# Substitutions in a minibinder against an MpsC domain protein

The surface covered by this 66-residue minibinder was largely helical, with exposed nonpolar and aromatic side chains among polar and charged ones. It belonged to the Na+-translocating membrane potential-generating system MpsC domain-containing protein of Paenibacillus oryzisoli, possibly a single domain of the full protein.

Target sequence: MKREVGFNEILRKIRKDLFGKGPERIHTKFVDNMAVSILYGNMTHSEKFMSQHENGRQMIDEARTKWIRTICLGDDYKPILERYMTNKLVHTFLDFKIEEDMAVSVLVFENKIDLD

Starting binder: DKLEEFYKLLKKDADEATSPKAVPHKMMYTDLKKKSTDNKDLSKVYEDYEKYLDEKYEELEKEKNQ

Modelled complex:
Amino acid sequence: MKREVGFNEILRKIRKDLFGKGPERIHTKFVDNMAVSILYGNMTHSEKFMSQHENGRQMIDEARTKWIRTICLGDDYKPILERYMTNKLVHTFLDFKIEEDMAVSVLVFENKIDLD
Amino acid sequence: DKLEEFYKLLKKDADEATSPKAVPHKMMYTDLKKKSTDNKDLSKVYEDYEKYLDEKYEELEKEKNQ
Repeated sequence: MKREVGFNEILRKIRKDLFGKGPERIHTKFVDNMAVSILYGNMTHSEKFMSQHENGRQMIDEARTKWIRTICLGDDYKPILERYMTNKLVHTFLDFKIEEDMAVSVLVFENKIDLD
Repeated sequence: DKLEEFYKLLKKDADEATSPKAVPHKMMYTDLKKKSTDNKDLSKVYEDYEKYLDEKYEELEKEKNQ
């Protein structure tokens, strides 16, 4: 059983709770103390419509980045991640490429990630 | 026209949402409403959507408690 599967389901749940919809596809690799994830198919129907306009794209990008960081670092989900990984989360890096419907995250943990 | 279509898609997103935690879902749209004060029609769309989500939350809570 791969630890990445459960990790991806936690990422999916966070985004589903925030936006009503989780990503369609997640790829994660563990590199020492980092979890590097690429998430595809994040956008809702209304977001895809709004993203046809330049002002709408900027608004969606800023909102998603703000709220993912706020929730991921907050009391609701950080402990869930740390308990599953048995590892303390110390840094997060997030970006969203709206034209590609592609998000990237790097979650940095205190210790090397145990694969099992 | 385009705002009507946008609102229909917002409602579709809400109707398709199966998340057990709809409260975080609403928070982003409250913020978007605040950022849209210069566009009265768009701000009204977000306001109407907040109300729609409030009704949705109430319905989900009733079903969960039955």

All structures and outcomes below were computed, not measured. Initially, the binder's first helix lay against target T44, H45, S46, F49 and M50, a loop passed target D17 and G20, and the second helix covered target L18, F19, M59, A63, K66 and W67. Each step modified the binder that was best so far, called the reference.

## Step 1. L10H+E16Y+S19T

The L10H+E16Y+S19T variant was assessed first, and its predicted binding was much weaker than the reference's. Binder L10 had rested on target S46, while E16 and S19 had hydrogen-bonded to target H45 and D17, respectively. The variant could not be placed reliably, leaving the cause unresolved.

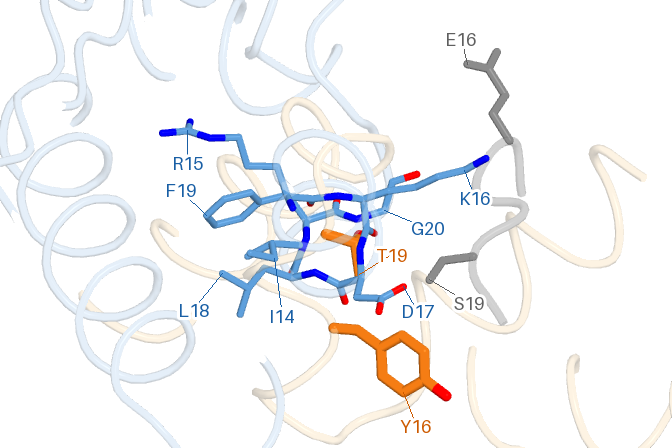
S19T and E16Y overlaid on the earlier pose near target K16, D17 and G20, with old side chains gray, new ones orange and target residues blue. Dashes in these pictures mark polar contacts in a single prediction; the text goes by what most predictions agree on, which may be fewer bonds.

## Step 2. M28L

In the M28L variant, modelled binding was weaker than in the reference. The methionine had touched target F19, A63 and W67. Branched leucine may have fitted that particular arrangement less well, but no dependable pose emerged to show it.

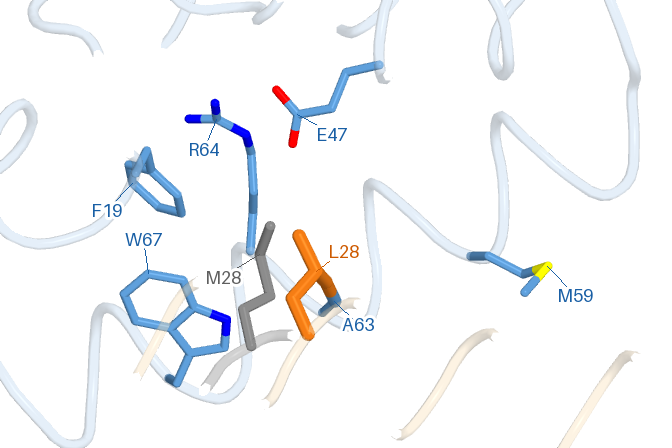
M28L near target F19, A63 and W67.

## Step 3. P24E

P24E was expected to improve binding greatly, and became the reference. The binder shifted, and position 24 in the second helix exchanged contact with target L18 for target W67. Binder K21 reached target D76, while M27 left target W67. Removing proline's backbone constraint may have let the helix settle better; the glutamate formed no salt bridge with the target.

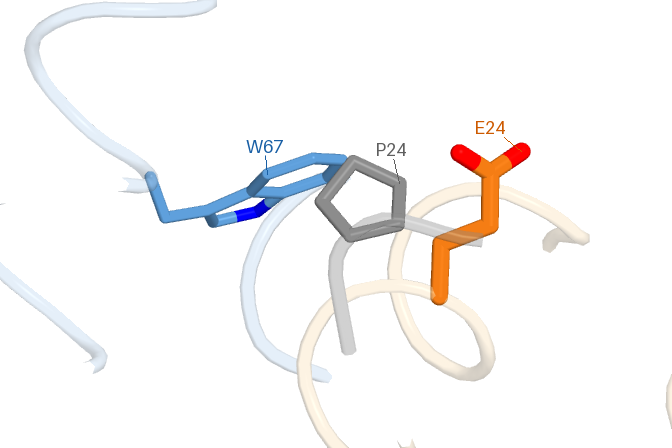
P24E beside target W67, with the old binder overlaid on the new pose.

## Step 4. T18E+E24M+H25N

For T18E+E24M+H25N, predicted binding was far weaker than the reference's. The pose moved again, and loop residue E18 gained hydrogen bonds to the backbone of target G20 and G22. However, binder M24 had no stable contact, and N25 gave up histidine's packing on target F19 and W67. Uncovering these aromatic rings plausibly outweighed the gains.

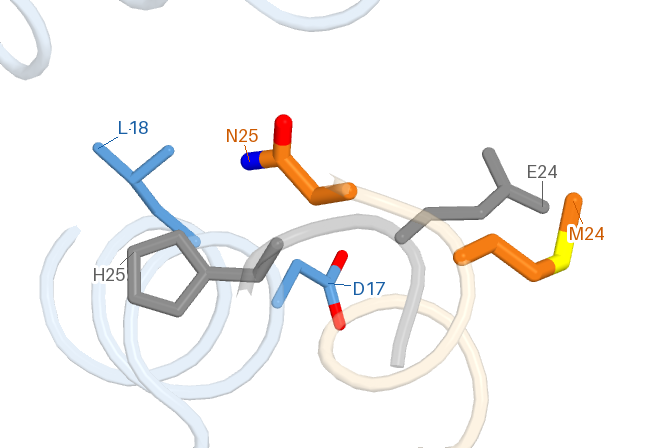
H25N and E24M near target D17 and L18, with the old binder overlaid on the new pose.

## Step 5. K21Y+Y29I+L32R

With K21Y+Y29I+L32R, computed binding was much weaker than in the reference. Binder Y21 added contacts with target L18 and I71 but replaced a salt bridge to target D76 with a hydrogen bond. I29 lost the tyrosine's hydrogen bond to target E47, and R32 left target A63 while pairing with E62. Binder E5 and L9 also left target F49, so no single cause stood out.

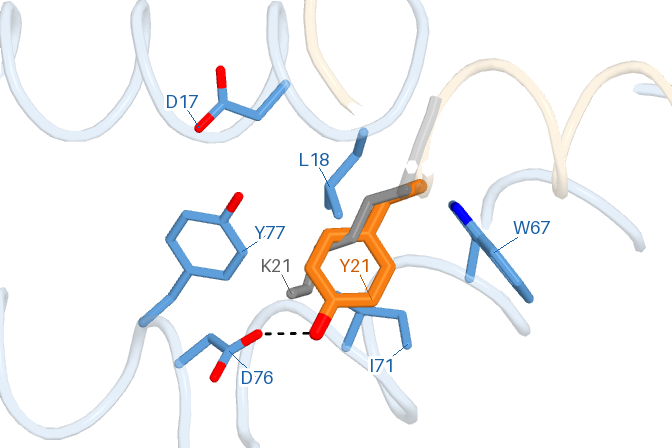
K21Y among target L18, W67, I71, D76 and Y77.

## Step 6. S19K+H25E+Y57F

S19K+H25E+Y57F was expected to weaken binding sharply. Binder S19 had hydrogen-bonded to target D17, H25 had lain against target F19 and W67, and Y57 in the third helix had made no lasting contact. Placing a carboxylate against aromatic rings may have been costly, although the variant gave no reliable pose.

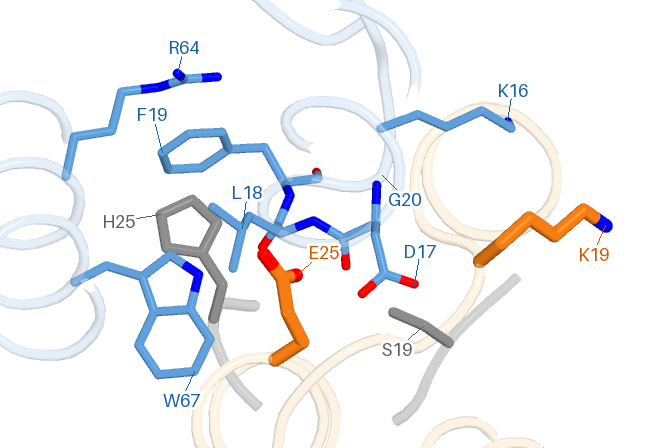
H25E and S19K overlaid on the earlier pose near target D17, F19 and W67.

## Step 7. T18D+H25G+M28W

The T18D+H25G+M28W variant had far weaker predicted binding than the reference. Binder D18 formed a salt bridge with target K16, but G25 only grazed target W67, and W28 traded target A63, K66 and W67 for E62. Lost coverage of W67 was a likely contributor, and glycine may also have loosened the helix.

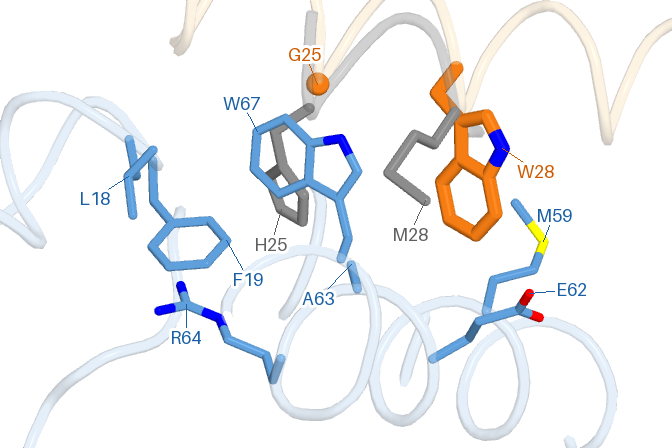
M28W and H25G near target F19, E62, A63 and W67.

## Step 8. Y29L+L32I+K33I

In Y29L+L32I+K33I, modelled binding was stronger than in the reference, and all three substitutions were carried forward. Binder L29 kept target M50 and A63 but dropped the tyrosine's other contacts, including its hydrogen bond to target E47. I32 added target M59, and I33 added target M50. Together, these aliphatic side chains appeared to suit the methionine-rich patch.

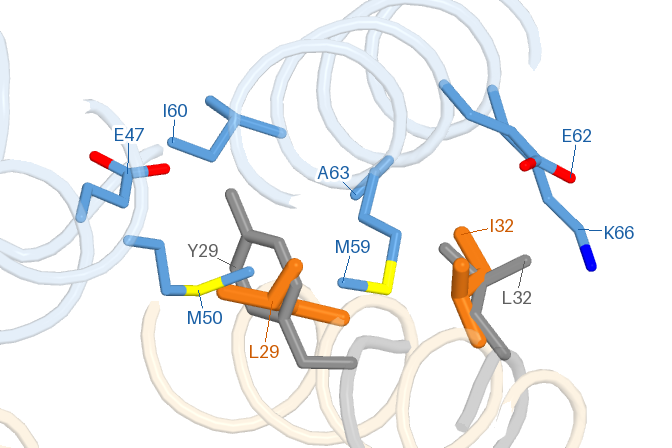
Y29L and L32I near target M50, M59, E62 and A63.

## Step 9. H25Y+K26F+S36N

H25Y+K26F+S36N was expected to improve binding, and became the next reference. Binder Y25 retained target F19, R64 and W67, added A63, and hydrogen-bonded to target E47, consistent with a longer ring carrying a polar tip. F26 exchanged a hydrogen bond to the target F19 backbone for packing on target G20 and T44, and N36 settled against target M59. Their contributions were not separated.

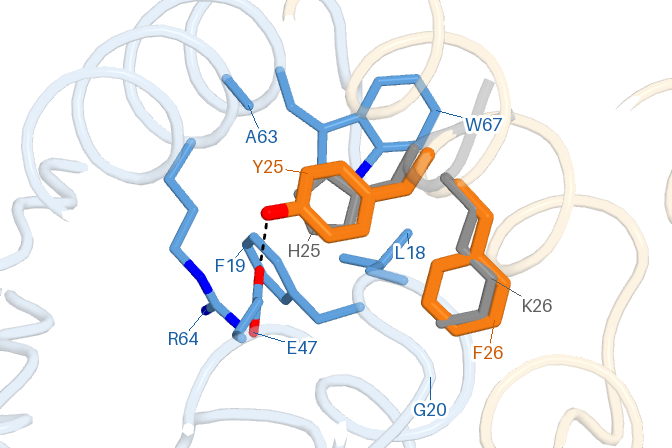
H25Y and K26F near target F19, G20, E47 and W67.

## Step 10. L9A+Y25E+F26K

For L9A+Y25E+F26K, predicted binding fell far below the reference's. Binder A9 no longer reached target F49, and K26 left target G20 and T44, regaining its backbone hydrogen bond. E25 lost target A63 and R64 and placed a negative charge near target E47. Repulsion probably compounded the reduced packing.

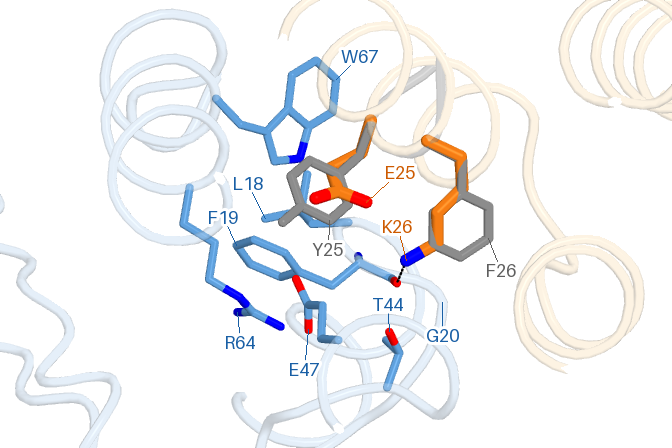
Y25E and F26K near target F19, G20, T44 and E47.

## Step 11. M27R+L29Y+I33L

With M27R+L29Y+I33L, computed binding was about as strong as in the reference, which was retained. Neither residue at binder position 27 held a steady contact. Y29 and L33 both lost target M50, but the tyrosine touched target E47 and hydrogen-bonded to target S46, perhaps compensating.

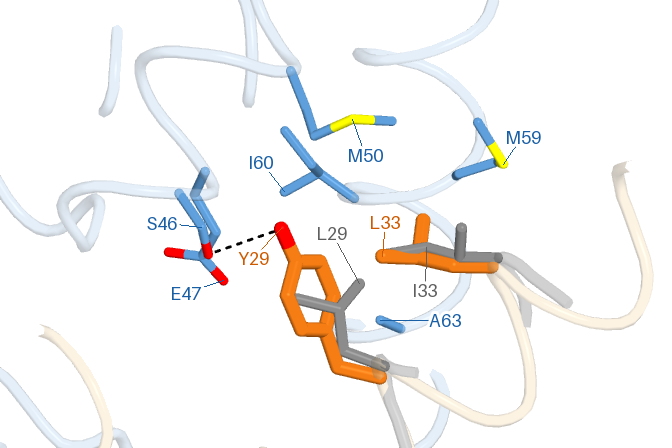
L29Y and I33L near target S46, E47, M50 and M59.

## Step 12. M28L

M28L was expected to leave binding essentially unchanged, and was not adopted. Leucine touched target K66 and W67 just as methionine did. In step 2 the methionine had also contacted target F19 and A63, suggesting that tolerance for leucine depended on the pose and neighboring residues.

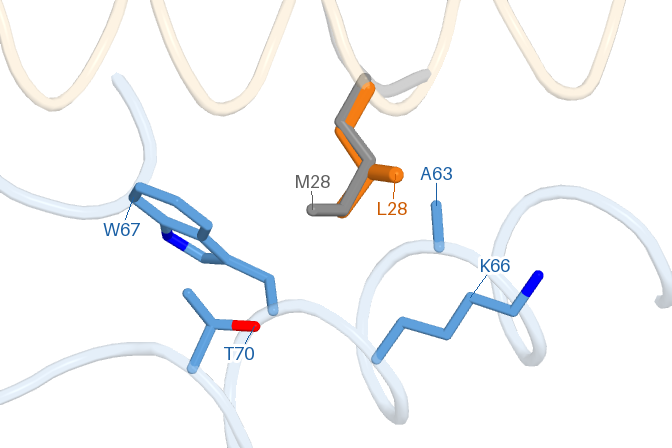
M28L beside target K66 and W67.

## Step 13. K12S+E16D+F26L

The K12S+E16D+F26L variant had weaker predicted binding than the reference. Binder S12 and D16 only brushed target H45, losing lysine's packing and glutamate's hydrogen bond, while L26 lost target G20 and T44. All three smaller side chains seemed to lack the necessary reach.

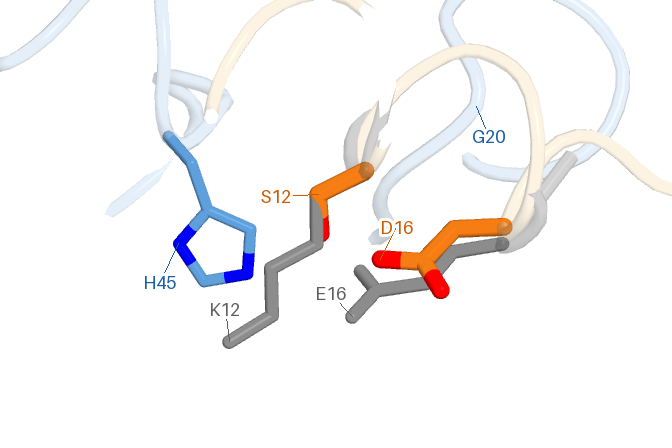
E16D and K12S near target G20 and H45.

## Step 14. E16Y+K21N+Y25W

In E16Y+K21N+Y25W, modelled binding was much weaker than in the reference. Binder W25 preserved most of the tyrosine's contacts, including a hydrogen bond to target E47. Y16 lost hydrogen bonds to target K16 and H45, and N21 traded packing on target L18 and W67 for hydrogen bonds to D17 and Y77. Those two sites were the likelier liabilities.

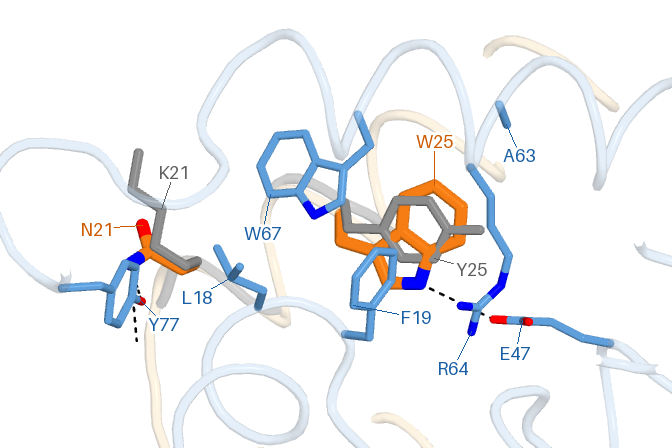
Y25W and K21N near target L18, F19, E47, W67 and Y77.

## Step 15. L10D+E16L+K21H

L10D+E16L+K21H was expected to weaken binding greatly. Binder D10 added a hydrogen bond to target S46, and H21 made one to target D76 but left L18 and W67. L16 lost the glutamate's contacts, and binder K12 left target H45. The new bonds apparently could not offset these losses or the possible cost of burying an aspartate.

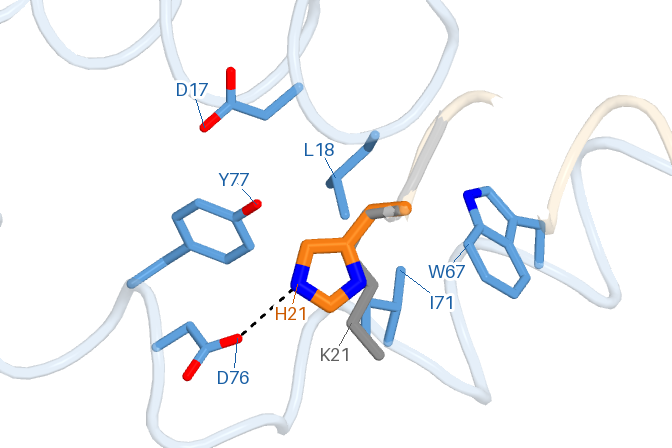
K21H near target L18, W67, D76 and Y77.

## Step 16. K2I

For K2I, predicted binding was weaker than the reference's. Isoleucine at the start of the first helix packed against target F49 and H53, where lysine had only skimmed F49. Elsewhere, binder E16 lost its hydrogen bond to target H45, F26 left target G20, and L29 left target M50. These distant losses may have outweighed the added contacts.

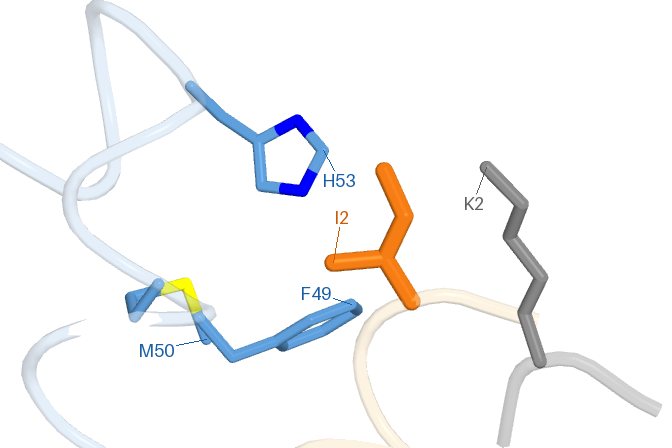
K2I near target F49 and H53, with the old binder overlaid on the new pose.

## Final design and target preferences

The best design was that of step 9, carrying P24E+H25Y+K26F+Y29L+L32I+K33I+S36N. Its interface was modelled with confidence, and its predicted binding far exceeded that of the starting binder.

Final binder: DKLEEFYKLLKKDADEATSPKAVEYFMMLTDIIKKNTDNKDLSKVYEDYEKYLDEKYEELEKEKNQ

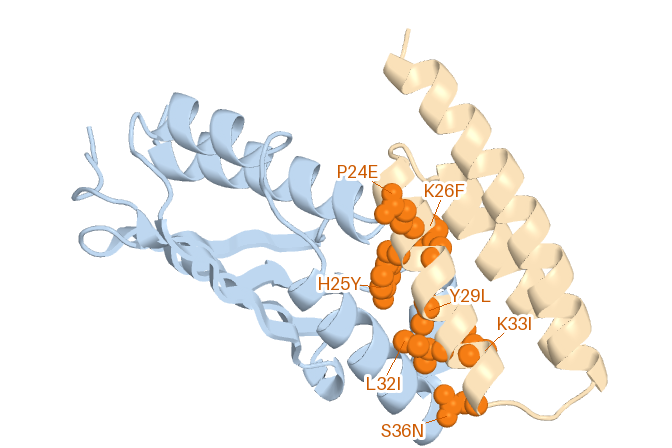
The final complex, with the target pale blue, the binder pale orange and the substituted side chains as orange spheres.

On the first helix, the predictions favored keeping nonpolar F6 and L9 against target F49, and long polar K12 and E16 against target H45. Binder D13 hydrogen-bonded to target T44, H45 and S46, although it was never substituted.

On the second helix, they favored glutamate over proline at position 24, the only gain traced to one substitution. The preferred combinations placed lysine at 21 against target L18 and W67, tyrosine at 25 between target F19, W67 and E47, and phenylalanine at 26 over target G20 and T44. Methionine or, in the final setting, leucine suited position 28 beside target W67. Aliphatic residues at 29, 32 and 33 covered target M50, M59 and A63, with tyrosine at 29 also tolerated.

The predictions disfavored variants with small or acidic residues at binder position 25, or with replacements at 16 or 21, although these always came with other substitutions. New salt bridges and peripheral contacts did not improve predicted binding when packing on target F19, F49 or W67, or contact with target H45, was lost.